The target was the putative flavin reductase domain protein, FMN-binding.

Target sequence: MEFEKIFKSLPEGNYTHALIPRPTAVVCVKNNPFTVAHHTPVNKDPFIYAISVDKTNYSYSLLLESQDFSINFLPFEFVKHIHTIGKTHGNEVDKWEITNLKHQKGTMIESYIITDSLVIYECKKVNHVEFQDHCLFFGKVVMKHYKKGFIKPNKVRFTLFHGKNFYSTNKHPKKLFFDNL

Starting minibinder sequence: MKVSQDGDAVVIEVGAEPLDKKKLKKALKYAKDKNIPLVQVLVDLPDGQHAFIFPQNEEGLEEKIEGIISAAATGSSEALIEYYAENLAGDDDF

Co-folded model of the target and the binder:
Amino acid sequence: MEFEKIFKSLPEGNYTHALIPRPTAVVCVKNNPFTVAHHTPVNKDPFIYAISVDKTNYSYSLLLESQDFSINFLPFEFVKHIHTIGKTHGNEVDKWEITNLKHQKGTMIESYIITDSLVIYECKKVNHVEFQDHCLFFGKVVMKHYKKGFIKPNKVRFTLFHGKNFYSTNKHPKKLFFDNL
Amino acid sequence: MKVSQDGDAVVIEVGAEPLDKKKLKKALKYAKDKNIPLVQVLVDLPDGQHAFIFPQNEEGLEEKIEGIISAAATGSSEALIEYYAENLAGDDDF
């Protein structure tokens, strides 16, 4: 069979996204936003969401101490802000000042939320699992916020991360959400 | 090619169009002269929209953006993604 003619194979080694797009999240823990591409829902009822955080990230120690965090999904028009937040550390710069993102304290949590978001999950931390270089934090979603008008299919433009400095968005989503939102 | 400024970034917007080297050089000179730290390239193609974020002092920045715009000129997001994967991709992750 001509598998090698169809596939380019890369052995174990340096990790890359290989251009597999992922929805980009900005997580806030306390007063500190940071960008996360490694995240997923993991349970339906109760709704539990997981984020994977590099242990060298400033936010890691904050997440160990905090009882809550928020997950904020920003529209594509904020792609520069998402990138800047991901490339800076909250102990070195005031990320709210350099991005001018609209934010406030959460409605059910002590951590902040980003009001420029399309979708916000407010999470109470449940537990965490450590790996070699990352820690997976689990949060029970105790509140969800959806920006009004969000349900119109051709207006929803989430930010997708491809790796390093490359992002994209859907151009023509036809039926992204149903009317019951 | 449309060139504008959005706070700390010079924004270069292109569709499926030929590279305008003179306008690109002028945009990058503006970023350098005004000490604007970021250059953002927005590509709007029939099948997708893309953004590339560079520090203004990126090594080989002009050539990298020329490559992006030239790949975009084909009108295909596949060609653009392929060019990026082969020439510009790195290991940085969030």
């Amino acid at each position: 069979m001509e598998f090698e003619k169809i596939f380019k194979s890369l052995p174990e080694g340096n990790y890359t996204h290989a251009l597999i797009p992922r929805p980009t999240a900005v997580v806030c823990v306390k007063n500190n936003p940071f960008t996360v591409a490694h995240h997923t829902p993991v349970n339906k009822d109760p709704f539990i969401y997981a984020i994977s955080v590099d242990k060298t990230n400033y936010s890691y120690s904050l997440l160990l101490e905090s009882q809550d965090f928020s997950i904020n999904f920003l529209p594509f028009e904020f792609v520069k802000h998402i990138h800047t937040i991901g490339k800076t550390h909250g102990n070195e710069v005031d990320k709210w000042e350099i991005t001018n993102l609209k934010h406030q304290k959460g409605t059910m949590i002590e951590s902040y939320i980003i009001t420029d978001s399309l979708v916000i999950y407010e999470c109470k931390k449940v537990n965490h699992v450590e790996f070699q270089d990352h820690c997976l934090f689990f949060g029970k979603v105790v509140m969800k916020h959806y920006k009004k008008g969000f349900i119109k299919p051709n207006k929803v433009r989430f930010t997708l991360f491809h790796g390093k400095n490359f992002y994209s968005t859907n151009k023509h989503p036809k039926k992204l959400f149903f009317d019951n939102l | 090619m449309k060139v504008s400024q959005d706070g700390d970034a010079v924004v270069i917007e292109v569709g499926a169009e030929p590279l305008d080297k003179k306008k690109l050089k002028k945009a990058l000179k503006y970023a350098k002269d005004k000490n604007i730290p970021l250059v953002q390239v927005l590509v709007d193609l029939p099948d997708g929209q893309h953004a590339f974020i560079f520090p203004q002092n990126e090594e080989g920045l002009e050539e990298k953006i020329e490559g992006i715009i030239s790949a975009a000129a084909t009108g295909s997001s596949e060609a653009l993604i392929e060019y990026y994967a082969e020439n510009l991709a790195g290991d940085d992750d969030f």

Every structure and binding effect described here came from a computational prediction, not a laboratory measurement.

The first candidate carried p.Leu45Met in the binder's third strand, where leucine only grazed the target's Lys171. Against the starting design, our incumbent, the variant was predicted to bind about the same. Methionine grazed the same lysine, suggesting that neither side chain contributed much. Leu45 stayed.

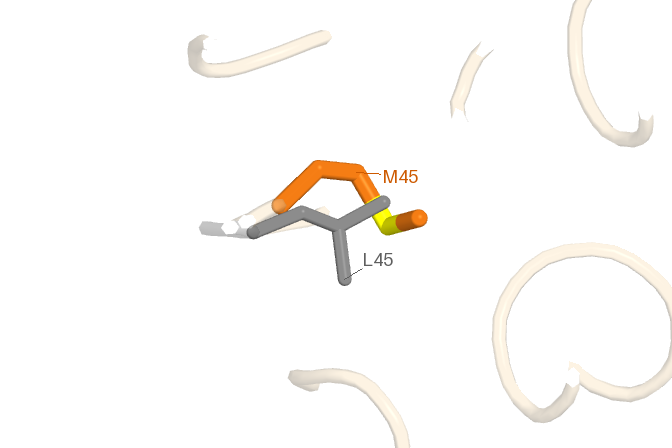
The p.Leu45Met site, with the old side chain gray and the new one orange; target residues, blue in close-ups, were too distant to draw. These views use one predicted model apiece and draw its polar contacts as dashes; the text counts only contacts that most of the models share.

Next came p.Lys34Asn, at a first-helix position with no lasting target contact. The mutation was expected to leave binding about as tight, and was not kept. Asparagine did not engage the target either, which likely explained the tie.

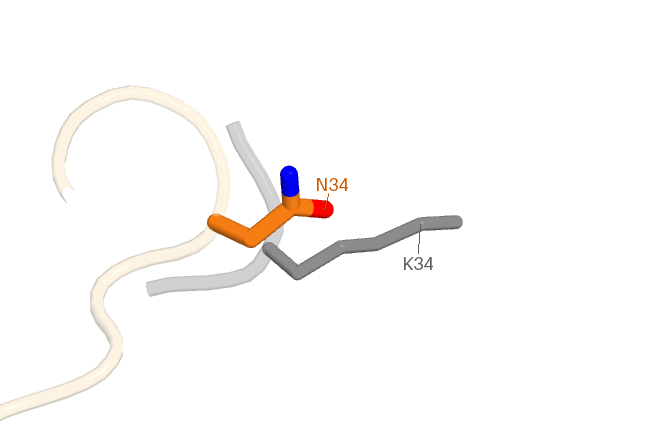
The p.Lys34Asn site, with no target residue near enough to draw.

In the binder's tail, p.Asp93Glu lengthened an aspartate that hydrogen-bonded to target His17 and His38 and leaned on His17. The computed binding call was essentially unchanged, so Asp93 remained. Glutamate gave up those contacts and merely brushed target Phe161 and Gly163, implying that the aspartate's bonds brought little net benefit.

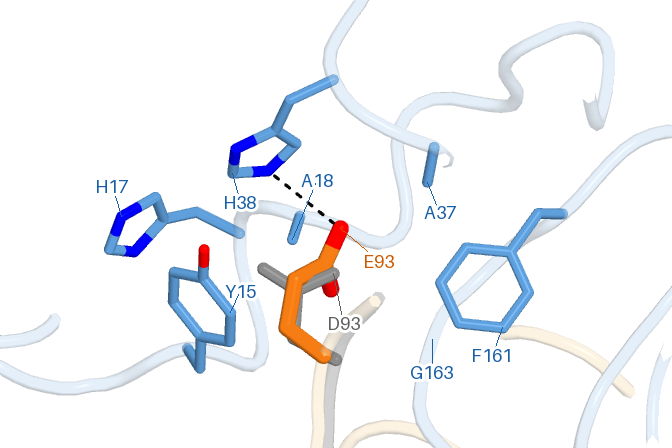
The p.Asp93Glu site with target His17, His38, Phe161 and Gly163.

The mutation p.Phe94Asn replaced the binder's terminal ring, which nestled among target Thr35, Val36, Gly86, Lys87 and Phe161. Compared with the incumbent, the variant was predicted to bind more weakly, and was dropped. Asparagine lay against target His38 and hydrogen-bonded to His134 and the Ser52 backbone, while the neighbouring tail residues lost bonds to target Lys164 and His38. New polar contacts apparently could not repay the lost aromatic packing.

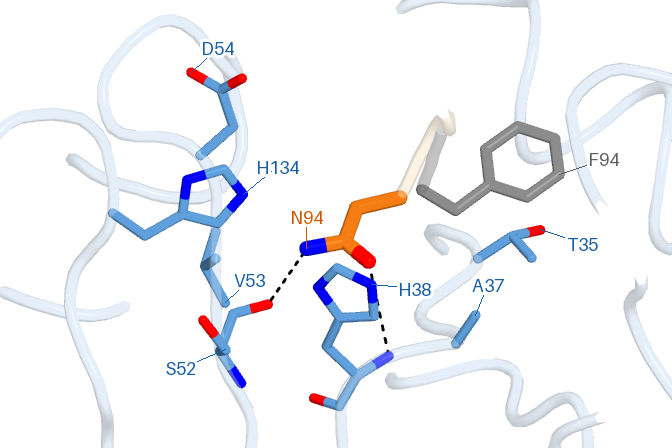
The p.Phe94Asn site with target Thr35, His38, Ser52 and His134.

Also in the tail, p.Asp92Leu removed an aspartate that formed a salt bridge with target Lys87 and met Lys164 through packing and a backbone hydrogen bond. The modelled binder held on less tightly, so Asp92 stayed. Leucine settled against target Thr16 and His38, and binder Phe94 lost touch with target Val36 and Lys87. The aspartate probably helped position the whole tail.

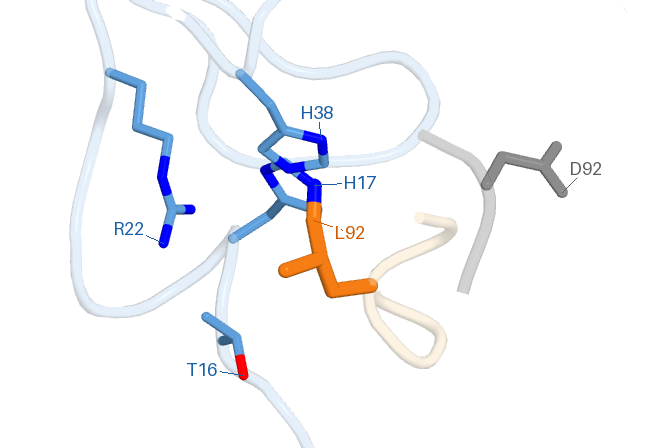
The p.Asp92Leu site, with the old binder laid onto the new pose, near target Thr16 and His38.

On the third strand, p.Asp44Lys reversed the charge of a residue salt-bridged to target Lys171. Predicted binding came out level with the incumbent, which kept its place. Lysine found no stable partner, and other contacts reshuffled: binder Leu42 reached target Phe76, for instance, while binder Gln49 released target Arg157. The salt bridge seemed dispensable, or its loss was offset.

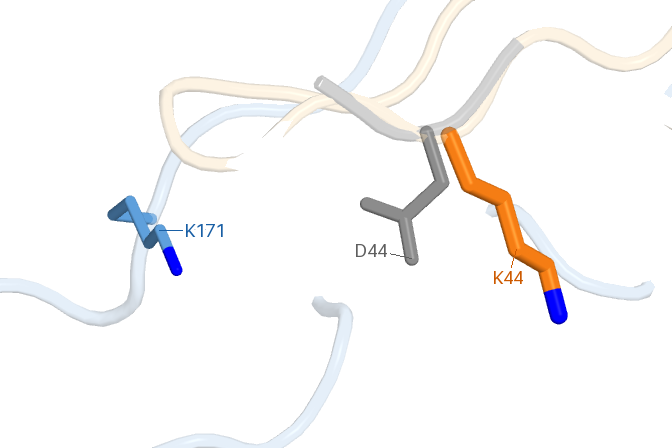
The p.Asp44Lys site with target Lys171.

In the third helix, p.Ala85Trp put a large ring where alanine had made no consistent target contact. Set against the incumbent, this variant was predicted to bind more tightly, and it took over. Tryptophan lightly touched target Lys8, Leu10, Thr16 and Leu19. Binder Asp93 gained a hydrogen bond to target Tyr15, while binder Tyr84 lost one to target Asn165. Reaching the target's N-terminal region may have helped, though such faint contacts were only a partial explanation.

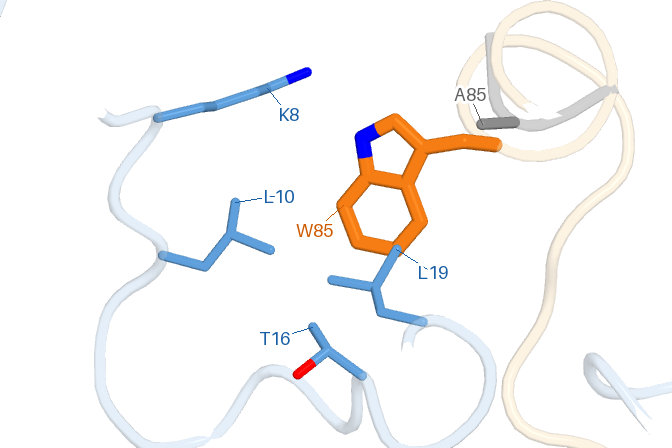
The p.Ala85Trp site with target Lys8, Leu10, Thr16 and Leu19.

On that background, p.Asp93Thr changed the tail aspartate, which now packed against and hydrogen-bonded to target Tyr15 and His38. The mutation was expected to tighten binding, and was carried forward. Threonine kept the His38 bond and rested on target Tyr15 and Leu19, while binder Trp85 gained a backbone hydrogen bond to target His17. Unlike aspartate or glutamate, threonine offered a hydroxyl beside a methyl group, plausibly suiting this partly greasy patch.

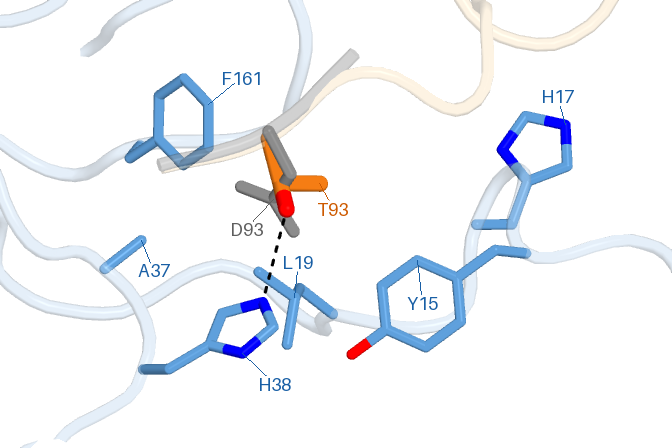
The p.Asp93Thr site with target Tyr15, Leu19 and His38.

In the fourth strand, p.Ile53Asn replaced an isoleucine that lay against target His83 and Tyr167 and bonded through its backbone to Asn165. The computed call was much weaker binding, and Ile53 was retained. Asparagine preserved the backbone bonds and the His83 contact but lost Tyr167; elsewhere, binder Lys64 came close to the like-charged target Lys164. A polar amide was probably a poor substitute for hydrocarbon against the tyrosine ring.

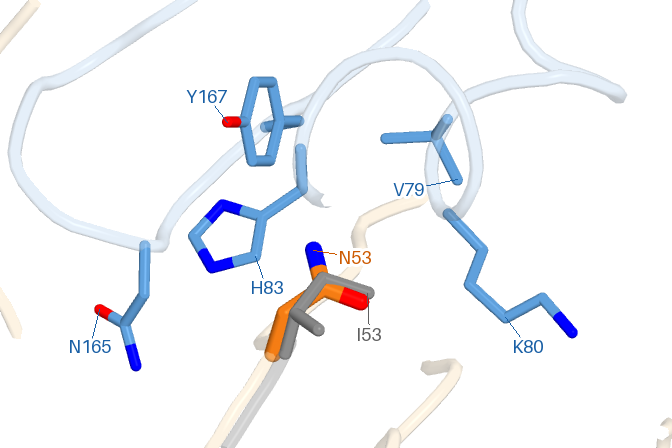
The p.Ile53Asn site with target His83, Asn165 and Tyr167.

Along the same strand, p.Gln49Asp shortened a glutamine that hydrogen-bonded to target Arg157, paired backbones with Thr169 and touched Lys171. Versus the incumbent, the variant was predicted to bind more weakly, and was set aside. Yet aspartate kept the pairing, met target Phe76 and formed salt bridges with Arg157 and Lys171. Binder His50 lost its hydrogen bond to target Ser168, but the contacts did not clearly explain the decline.

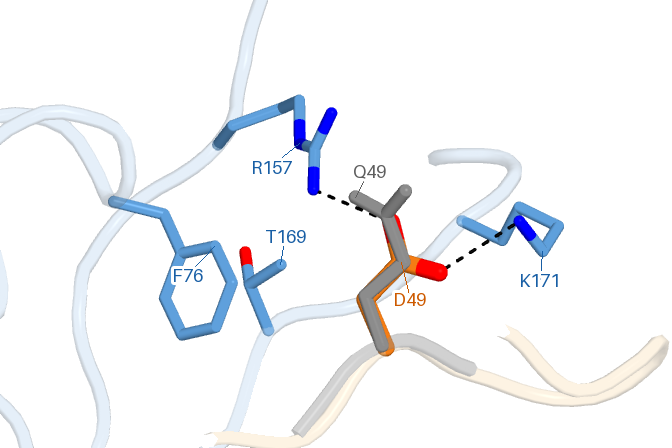
The p.Gln49Asp site with target Phe76, Arg157, Thr169 and Lys171.

With p.Phe94Leu, the change fell on the terminal phenylalanine, still in its pocket and now also backbone-bonded to target Ala37. This left the modelled binder holding far less tightly, and the incumbent stood. Leucine kept only target Thr35 and Phe161, and binder Leu88 and Asp92 lost their backbone bonds to target Lys164. Being hydrophobic was apparently insufficient without the ring's size and flat shape.

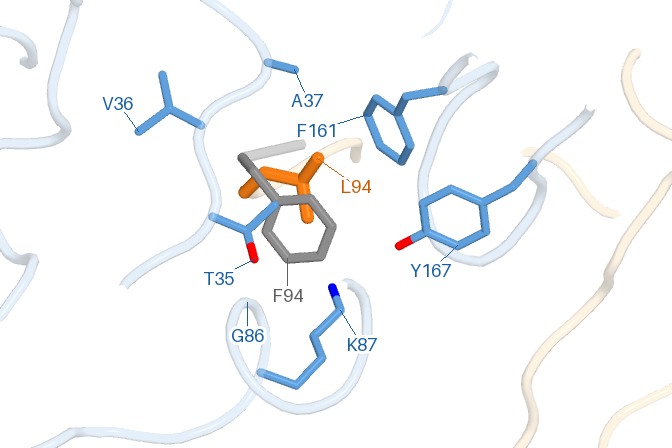
The p.Phe94Leu site with target Thr35, Val36, Gly86, Lys87 and Phe161.

At the start of the fourth strand, p.Gly48Ala added a methyl group to a glycine that skimmed target Thr169 and Lys171. Predicted binding improved, making this candidate the incumbent. Alanine itself only skimmed those residues and Asn170, but binder Asp47 gained a backbone pairing with target Lys171, and binder Gln49 reached target Phe76. Being less flexible than glycine, alanine may have steadied the strand.

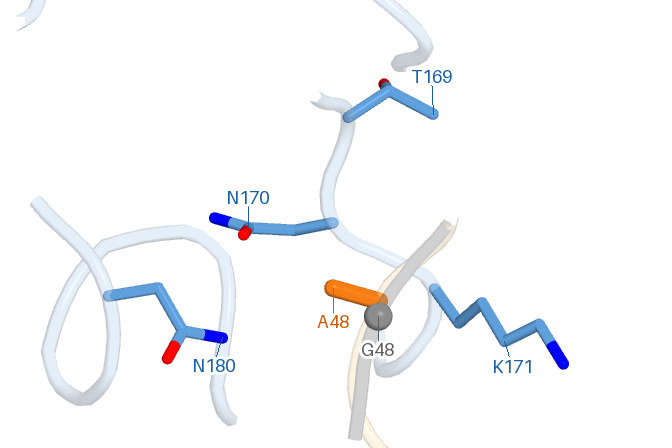
The p.Gly48Ala site with target Thr169, Asn170 and Lys171.

In the third helix, p.Tyr84Trp enlarged a residue that rested on target Phe166 and hydrogen-bonded to the Gly163 backbone. Variant and incumbent were predicted to bind about equally, so Tyr84 stayed. Tryptophan lost the hydrogen bond but spread across target His162, Gly163 and Phe166, seemingly an even trade.

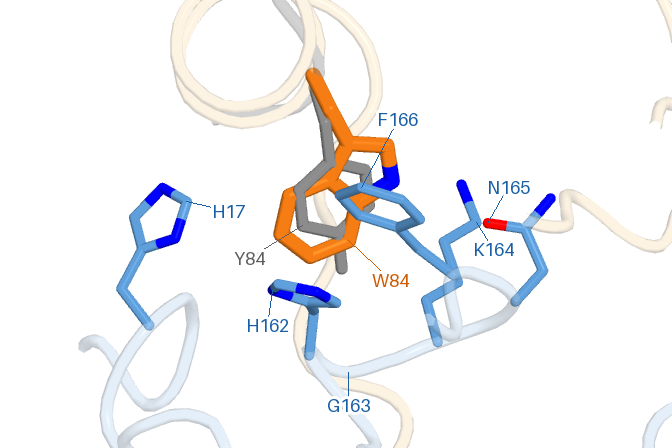
The p.Tyr84Trp site with target His162, Gly163 and Phe166.

The mutation p.Ala51Arg changed a fourth-strand alanine that sat against target Phe76 and Val79 and paired backbones with Tyr167. It was expected to loosen binding greatly, and was discarded. Arginine retained all those contacts, so they did not explain the result. One possibility was the cost of fitting a long, charged side chain against a hydrophobic surface.

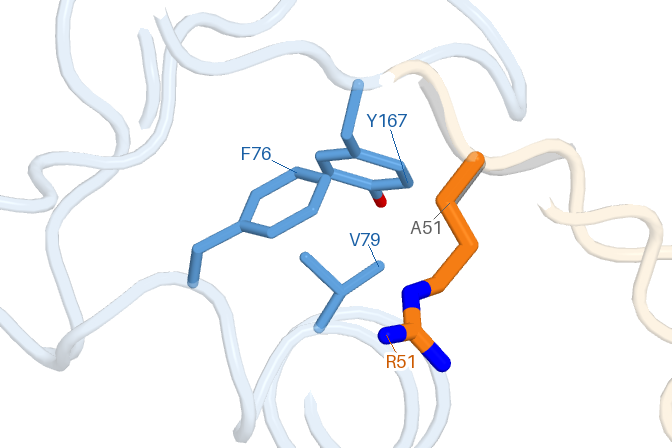
The p.Ala51Arg site with target Phe76, Val79 and Tyr167.

Back in the third helix, p.Trp85Ile replaced the tryptophan, which by now leaned on target His17 and bonded to it through its backbone. The computed call was weaker binding, and Trp85 was kept. Isoleucine still touched His17 but lacked the bond, while binder Asp91 and Thr93 slipped off target Tyr15 and Leu19, respectively. The large ring may have supported the tail better than either isoleucine or alanine.

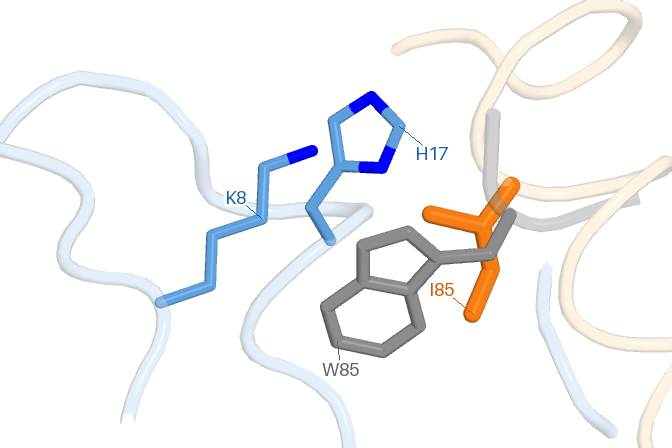
The p.Trp85Ile site with target Lys8 and His17.

At the tail's tip, p.Phe94His swapped the ring lodged among target Thr35, Val36, Gly86, Lys87 and Phe161 for another aromatic ring. Against the incumbent, the variant was predicted to bind far more weakly, and was rejected. Histidine made no persistent target contact, and binder Asp92 lost its salt bridge to target Lys87. The smaller, polar ring probably could not anchor the tail there.

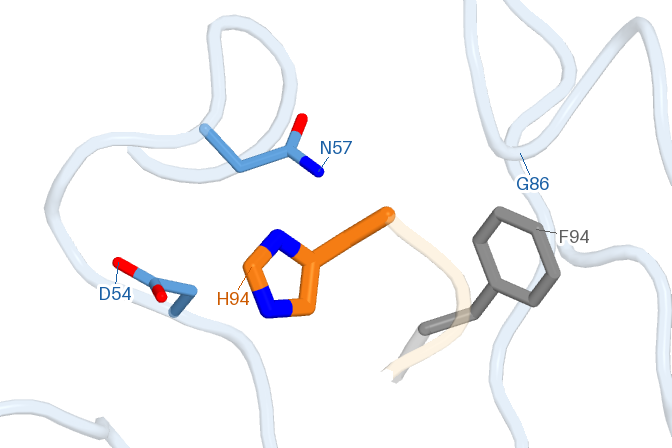
The p.Phe94His site, with the old binder laid onto the new pose, near target Asp54, Asn57 and Gly86.

The best design overall was p.Gly48Ala + p.Ala85Trp + p.Asp93Thr, predicted to bind far better than the start, with a confidently modelled interface.

Final sequence: MKVSQDGDAVVIEVGAEPLDKKKLKKALKYAKDKNIPLVQVLVDLPDAQHAFIFPQNEEGLEEKIEGIISAAATGSSEALIEYYWENLAGDDTF

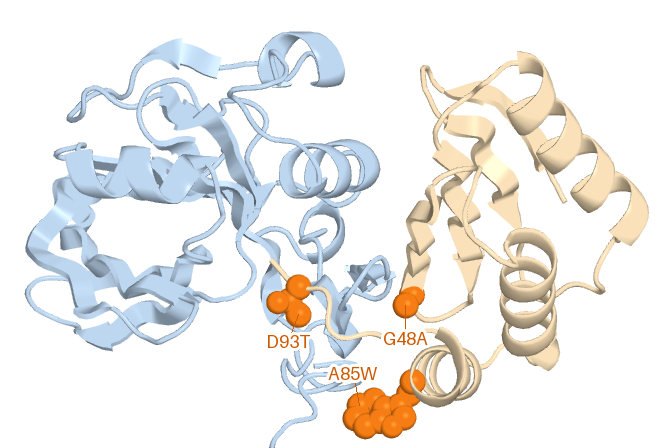
The final complex, with the target pale blue, the binder pale orange and the changed side chains as orange spheres.

The predictions favored a binder whose fourth strand paired with target Asn165, Tyr167 and Thr169. Along that strand, they preferred alanine to glycine at 48, glutamine to aspartate at 49, a small side chain at 51 and a hydrophobic one at 53. In the binder's third helix, either tyrosine or tryptophan suited position 84, while 85 did best with tryptophan. In its tail, they favored acidic Asp92 beside target Lys87, compact, neutral Thr93 against target Tyr15 and Leu19, and especially Phe94 in the pocket by target Phe161.

The changes to avoid most, by predicted cost, were arginine at binder position 51, asparagine at 53, and leucine or histidine at 94. Extra salt bridges and hydrogen bonds did not reliably improve modelled binding; preserving the hydrophobic anchors and refining the residues around them worked better.